# Nanobody variants against a HicB family antitoxin

The target was the HicB family antitoxin component of a bacterial toxin-antitoxin system.

Target sequence: MEKNLDFYLNISYPIEIEKIAPDEGGGILASIPMLGKHAFLGDGETIEEALANLEEIKTYLFQKYLNQGIPIPLYS

Starting nanobody sequence: EVQLVESGGGLVQAGGFLRLSCELRGSTVGLRIMAWFRQAPGKEREFVAGMVRDTYYAEFVKGRFTISRDNAKSTVYLQMSSLKPEDTAIYFCARFKSGDFESLPDLAAYWGRGTQVTVSS

The two are predicted to dock like this:
Amino acid sequence: MEKNLDFYLNISYPIEIEKIAPDEGGGILASIPMLGKHAFLGDGETIEEALANLEEIKTYLFQKYLNQGIPIPLYS
Amino acid sequence: EVQLVESGGGLVQAGGFLRLSCELRGSTVGLRIMAWFRQAPGKEREFVAGMVRDTYYAEFVKGRFTISRDNAKSTVYLQMSSLKPEDTAIYFCARFKSGDFESLPDLAAYWGRGTQVTVSS
């Protein structure tokens, strides 16, 4: 079975959501730590914004990795 | 409108130090995903130092530079010490969409105009 962009975008990777203290910059940080320490991040002023930005980054990086033949970890 | 304004560059003798500043203006988003890059004449822009929650540095830094921030002033700093002539470059700060600065420079959302650092031998 061919694993394409949609296949990976539909994997429910664990997402970490963190409210950042004002003295550390404030806002919300959303991430997928199992896919790399710092690459899969999105930030925003709300959880919804941070998740939307994380999804944008996820889509960009998955497409880039598939084009370069870089394996994307599975999760179930 | 979002702007990044660098300052603190100049001419310095080898072995000297400088502190670069980068002020983020016009944004409600904090200094969460920030980085410094540099570009020497005839070379590609290269990663120097980055900050998310933690800090990390290009290998050539070898402990000589420290990135930090002052969120009350909306300012990121690059403290440079033990400067070498090969550190001569225009230094840019950037606000990133993600923290993989070295591999993904295209994820910079905003770039400053840069500040010149010149290290004489």

All structures and binding outcomes were computed, and none was confirmed by experiment.

(1) With Arg32 to His and Gly99 to Thr, the binder was predicted to hold the target far less firmly than the starting design. In CDR1, Arg32 had formed salt bridges with target Asp43 and Glu45 and hydrogen bonds to the backbone of Gly25 and Gly26. In CDR3, Gly99 had bonded backbone to backbone with target His38. The variant could not be placed reliably, and either edit may have been responsible.

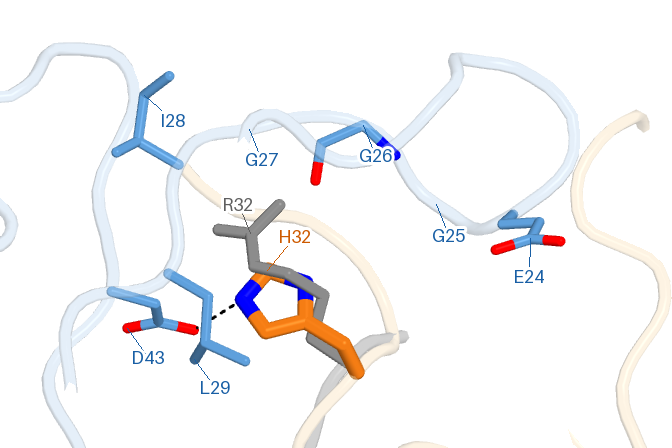
Arg32 to His near target Gly25, Gly26 and Asp43, with the old side chain gray, the new one orange and target residues blue. The close-ups each come from a single predicted structure, whose polar contacts are dashed; the text counts only contacts that most of the models share.

(2) For Arg53 to Ser and Arg95 to Trp, predicted binding suffered. Binder Arg53 had paired with target Glu18, and binder Arg95 with target Asp43. No dependable complex emerged, but removing two positive charges from an acidic surface was a plausible cause.

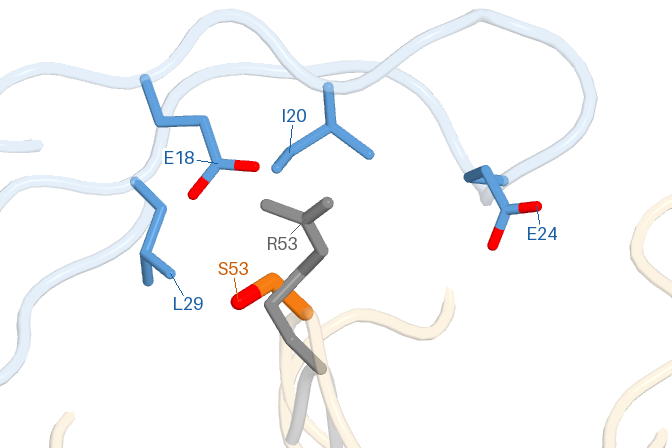
Arg53 to Ser near target Glu18, Ile20, Glu24 and Leu29.

(3) Carrying Val29 to Ser and Asp106 to Glu, the binder was expected to bind much like the working design. Both positions had made only glancing contact. Ser29 now hydrogen-bonded to target Glu45, and Glu106 to target Tyr60, perhaps merely replacing bonds to water. Neither edit was kept.

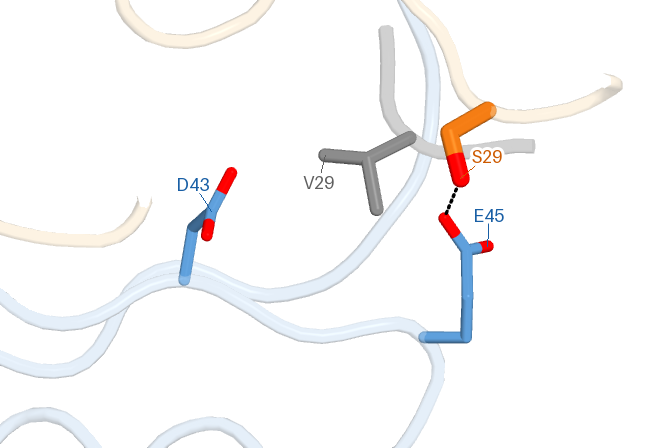
Val29 to Ser beside target Asp43 and Glu45.

(4) The interface after Arg32 to Tyr and Gly99 to His was predicted to be less stable. Tyrosine could not supply the arginine's salt bridges, and histidine may have crowded the close backbone approach to target His38. Without a trustworthy structure, these explanations remained open.

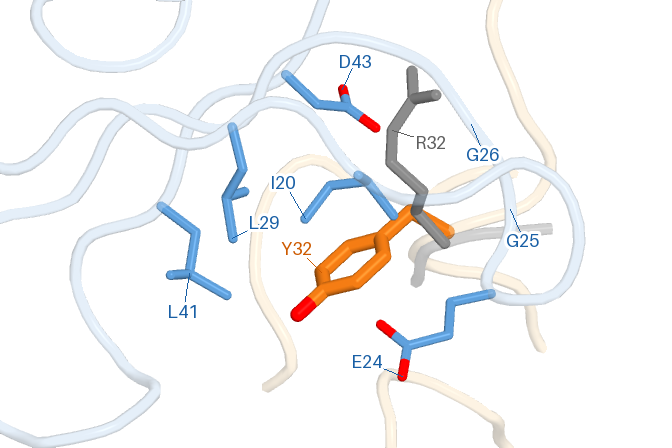
Arg32 to Tyr near target Ile20, Glu24 and Asp43.

(5) With Gly30 to Leu and Ser98 to Ile, the modelled binder held the target less firmly. Gly30 had only grazed target Gly25, whereas Ser98 had hydrogen-bonded to the backbone of target His38 and Ala39 and rested against Ile57. Added bulk or the lost hydroxyl may have mattered, but the variant's placement was uncertain.

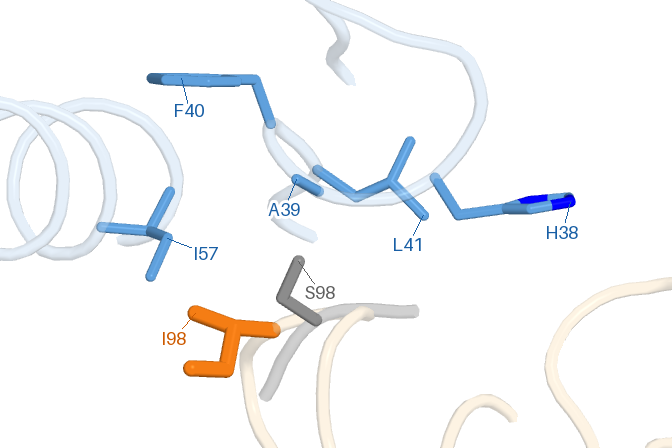
Ser98 to Ile near target His38, Ala39 and Ile57.

(6) For Tyr56 to Lys and Gly99 to Ser, computed binding was essentially unaffected. Lys56 gave up most of the tyrosine's packing against target His38, while Ser99 kept the backbone bond to that residue and added hydrogen bonds and packing. The loss and gain may have cancelled, and the starting sequence remained the working design.

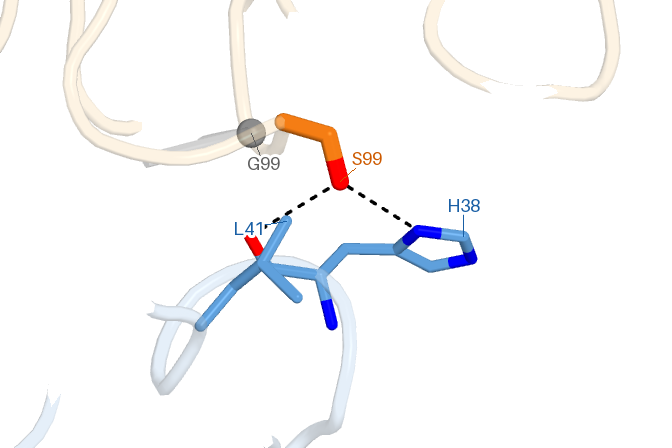
Gly99 to Ser beside target His38 and Leu41.

(7) Carrying Ile33 to Leu and Ser98 to Gln, the binder was predicted to bind far more strongly than the working design. Leu33 packed against target Asp43, as isoleucine had. Gln98 stayed against target Ile57 but exchanged the serine's bonds to the His38 loop for bonds to Glu56 and the Asn53 backbone, suggesting that its longer polar side chain suited this helix. New backbone bonds also joined binder Gly30 to target Gly25, and binder Lys97 to target Asp43. The edits' contributions could not be separated, and both entered the working design.

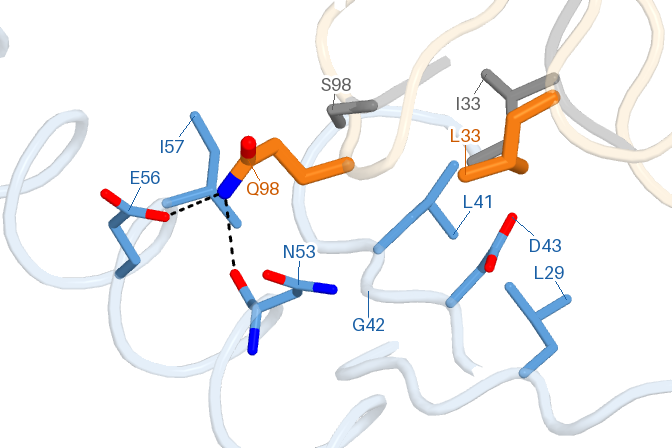
Ser98 to Gln and Ile33 to Leu with target Asp43, Asn53, Glu56 and Ile57.

(8) After Gln98 to Ile and Asp100 to Val, the modelled interface was far less stable. Ile98 still touched target Ile57 but lacked the amide to bond with Asn53 and Glu56. Val100 lost the aspartate's packing against target Ala39 and Leu61, and its backbone bond moved from Ala39 to His38. Hydrophobic contact alone seemed insufficient at position 98, although the second edit may have shared the blame.

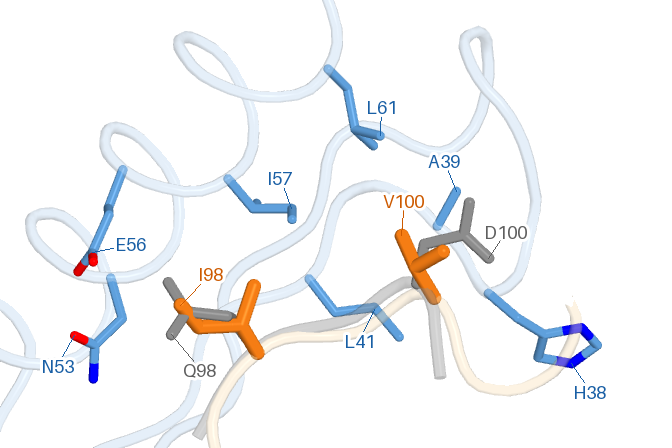
Gln98 to Ile and Asp100 to Val with target Ala39, Asn53, Glu56 and Ile57.

(9) With Arg32 to Tyr and Lys97 to His, the binder was predicted to hold the target more firmly. Tyr32 gave up the salt bridges to target Asp43 and Glu45, kept contact with Ile20 and bonded to the Glu24 backbone. His97 retained the backbone bond to target Asp43 and added a hydrogen bond to its side chain. Binder Thr28 now engaged target Glu45, and binder Leu33 reached target Leu41, possibly compensating for the lost charge pairs. Both edits joined the working design. In hindsight, His99 was the likelier problem in variant 4, though the backgrounds differed.

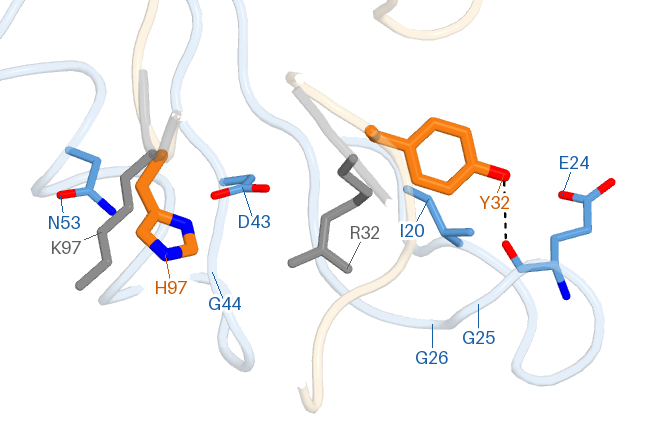
Arg32 to Tyr and Lys97 to His with target Ile20, Glu24 and Asp43.

(10) For Leu33 to Ile and Val52 to His, predicted binding was about the same. Ile33 touched target Leu41 and Asp43 but no longer Leu29 or Gly42. His52 stayed against target Leu41, left Leu29 and hydrogen-bonded to His38, which lost its contacts with binder Asp54. This looked like an even exchange, and the edits were not kept.

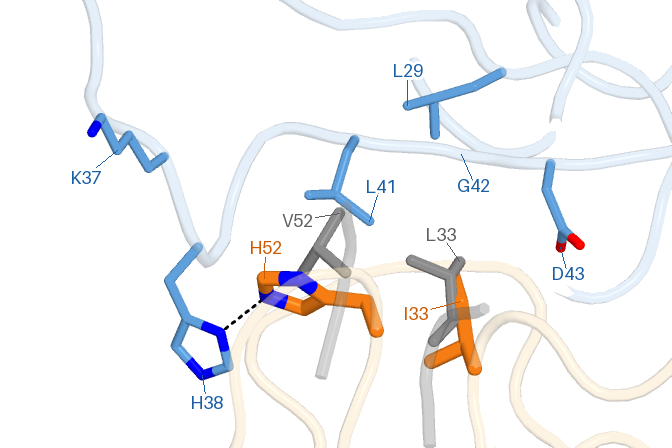
Leu33 to Ile and Val52 to His with target Leu29, His38, Leu41 and Asp43.

(11) Carrying Val52 to His and Leu107 to Met, the binder was expected to be weaker than the working design. His52 bonded to target His38 and the Lys37 backbone but again left Leu29. Met107 lay against target Glu56, whereas leucine had only brushed Ile57. Binder Leu33 also lost its contact with target Leu41. Since His52 had been tolerated in variant 10, suspicion fell on the methionine or the combination.

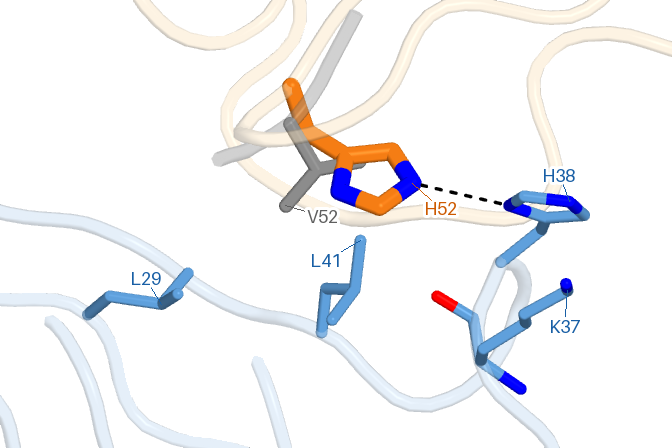
Val52 to His near target Leu29, Lys37, His38 and Leu41.

(12) The interface after Leu33 to Val and Gly99 to Lys was computed to be far less stable. Leu33 had covered target Leu29, Leu41, Gly42 and Asp43, and Gly99 had bonded to the backbone of target Leu41. No reliable arrangement was found. Valine may have been too short for that patch, or lysine too large beside the strand.

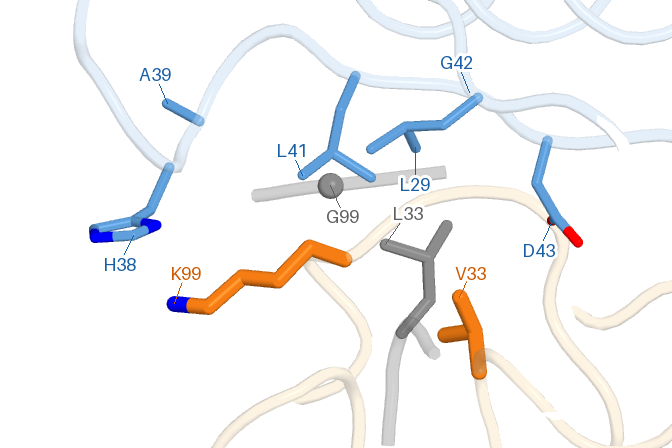
Leu33 to Val and Gly99 to Lys with target Leu29, Leu41, Gly42 and Asp43.

(13) With Leu33 to Ile and Leu107 to Met, the binder's predicted hold on the target loosened. Of the leucine's contacts, Ile33 retained only target Asp43, while Met107 packed against target Glu56 and Ile57. Binder Arg53 lost its salt bridge to target Glu24. Both variants containing Met107 had thus fallen behind, although their other edits were neutral together, which implicated the methionine without isolating it.

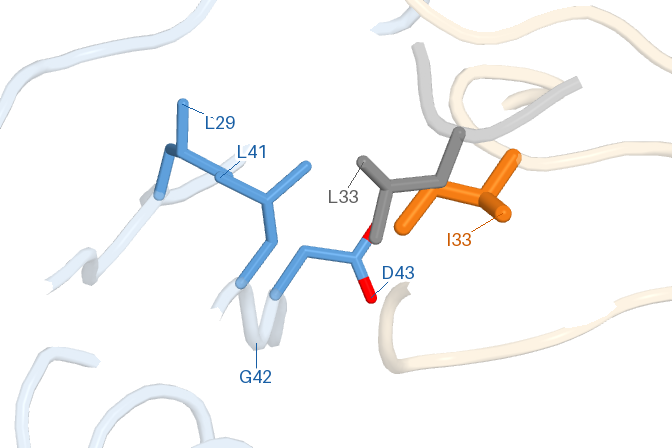
Leu33 to Ile near target Leu29, Leu41, Gly42 and Asp43.

(14) For Val29 to Ile and Asp54 to Glu, modelled binding declined. Ile29 kept its packing against target Gly44 and Glu45 and added Gly27. Glu54 preserved the contacts with target His38 but lost the salt bridge to Lys37, suggesting that the acid's length mattered as well as its charge. Binder Phe101 also lost contact with target Leu41.

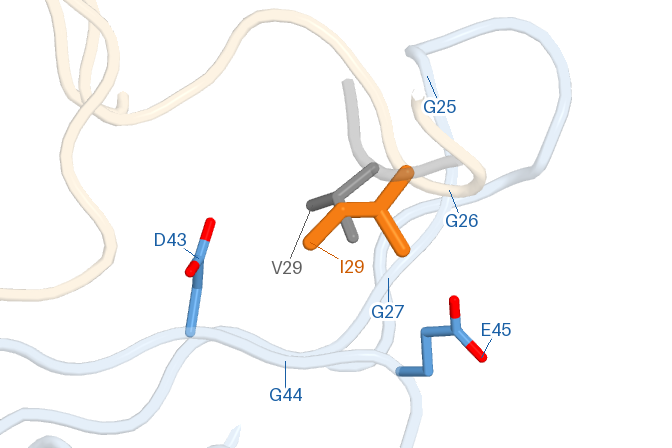
Val29 to Ile near target Gly27, Gly44 and Glu45.

(15) Carrying Val29 to Thr and Val52 to Tyr, the binder was predicted to be far weaker than the working design. Thr29 touched target Glu45 but no longer Gly44. Tyr52 bonded to target His38 and the Lys37 backbone but left Leu29, and binder Leu33 came away from target Leu41. The large ring may have disturbed the hydrophobic packing, but similar shifts had cost less in variant 11, so the contacts did not fully explain the drop.

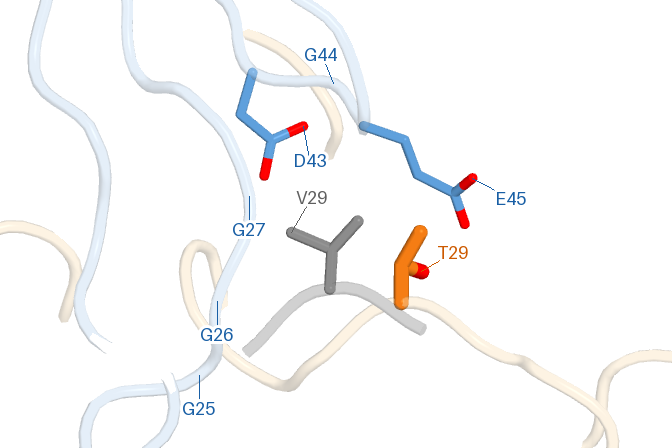
Val29 to Thr near target Gly44 and Glu45.

(16) After Arg53 to Gly and His97 to Arg, the predicted interface was far less stable. Gly53 made no lasting contact where arginine had formed salt bridges with target Glu18 and Glu24 and packed against Leu29. Arg97 gained a salt bridge to target Glu49 but kept only the backbone bond to Asp43. The new charge pair apparently could not offset these losses.

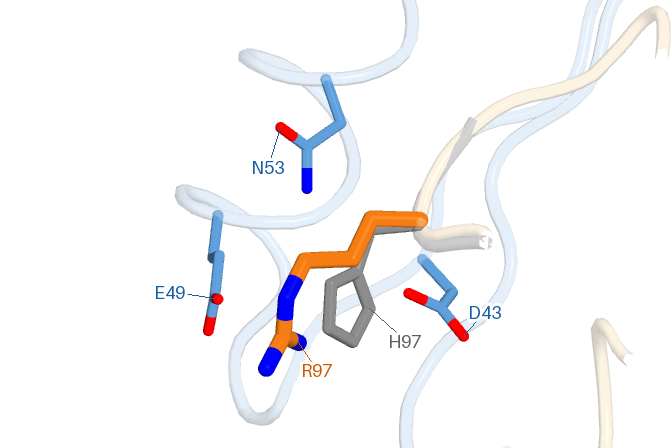
His97 to Arg near target Asp43, Glu49 and Asn53.

(17) With Thr28 to Ile and Asp100 to Gln, the binder was expected to hold the target less firmly. Ile28 still lay against target Glu45 but had no hydroxyl to bond with it. Gln100 added packing against target Leu61, while its backbone bond shifted from Ala39 to His38, as in variant 8. Either change in hydrogen bonding could have contributed.

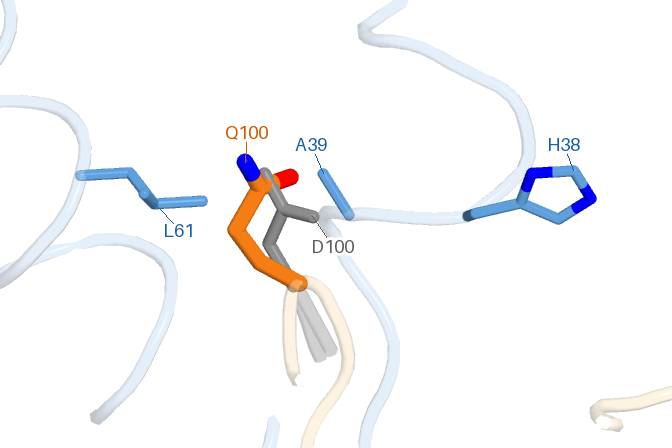
Asp100 to Gln near target His38, Ala39 and Leu61.

The best design overall was variant 9, which combined Arg32 to Tyr, Ile33 to Leu, Lys97 to His and Ser98 to Gln. It was predicted to bind far better than the starting design, with moderate confidence in its modelled interface.

Final sequence: EVQLVESGGGLVQAGGFLRLSCELRGSTVGLYLMAWFRQAPGKEREFVAGMVRDTYYAEFVKGRFTISRDNAKSTVYLQMSSLKPEDTAIYFCARFHQGDFESLPDLAAYWGRGTQVTVSS

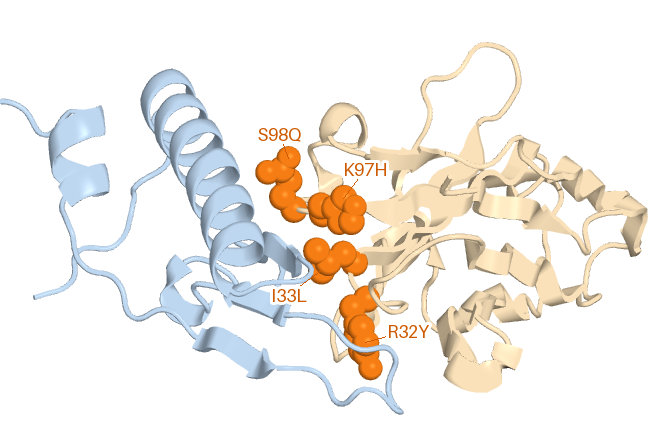
The final complex, with the target pale blue, the binder pale orange and side chains that differ from the start as orange spheres.

The predictions favored a binder centered on the target strand from Leu41 to Gly44. Binder Leu33, Val52 and Phe101 supplied hydrophobic packing, the backbones of His97 and Gly99 bonded to the strand, and Arg95 and His97 engaged target Asp43. Around this core, they favored a long polar side chain at binder position 98 for target Asn53 and Glu56, arginine at 53 for target Glu18 and Glu24, a short acid at 54 for target Lys37, and a hydroxyl at 28 for target Glu45. Tyrosine at 32, introduced with His97, suited target Ile20 and Glu24.

The predictions disfavored variants with residues larger than serine at binder position 99, isoleucine at 98, methionine at 107 or tyrosine at 52, and those that replaced Arg53 or Asp100. Because all edits came in pairs, each single-position preference remained an inference.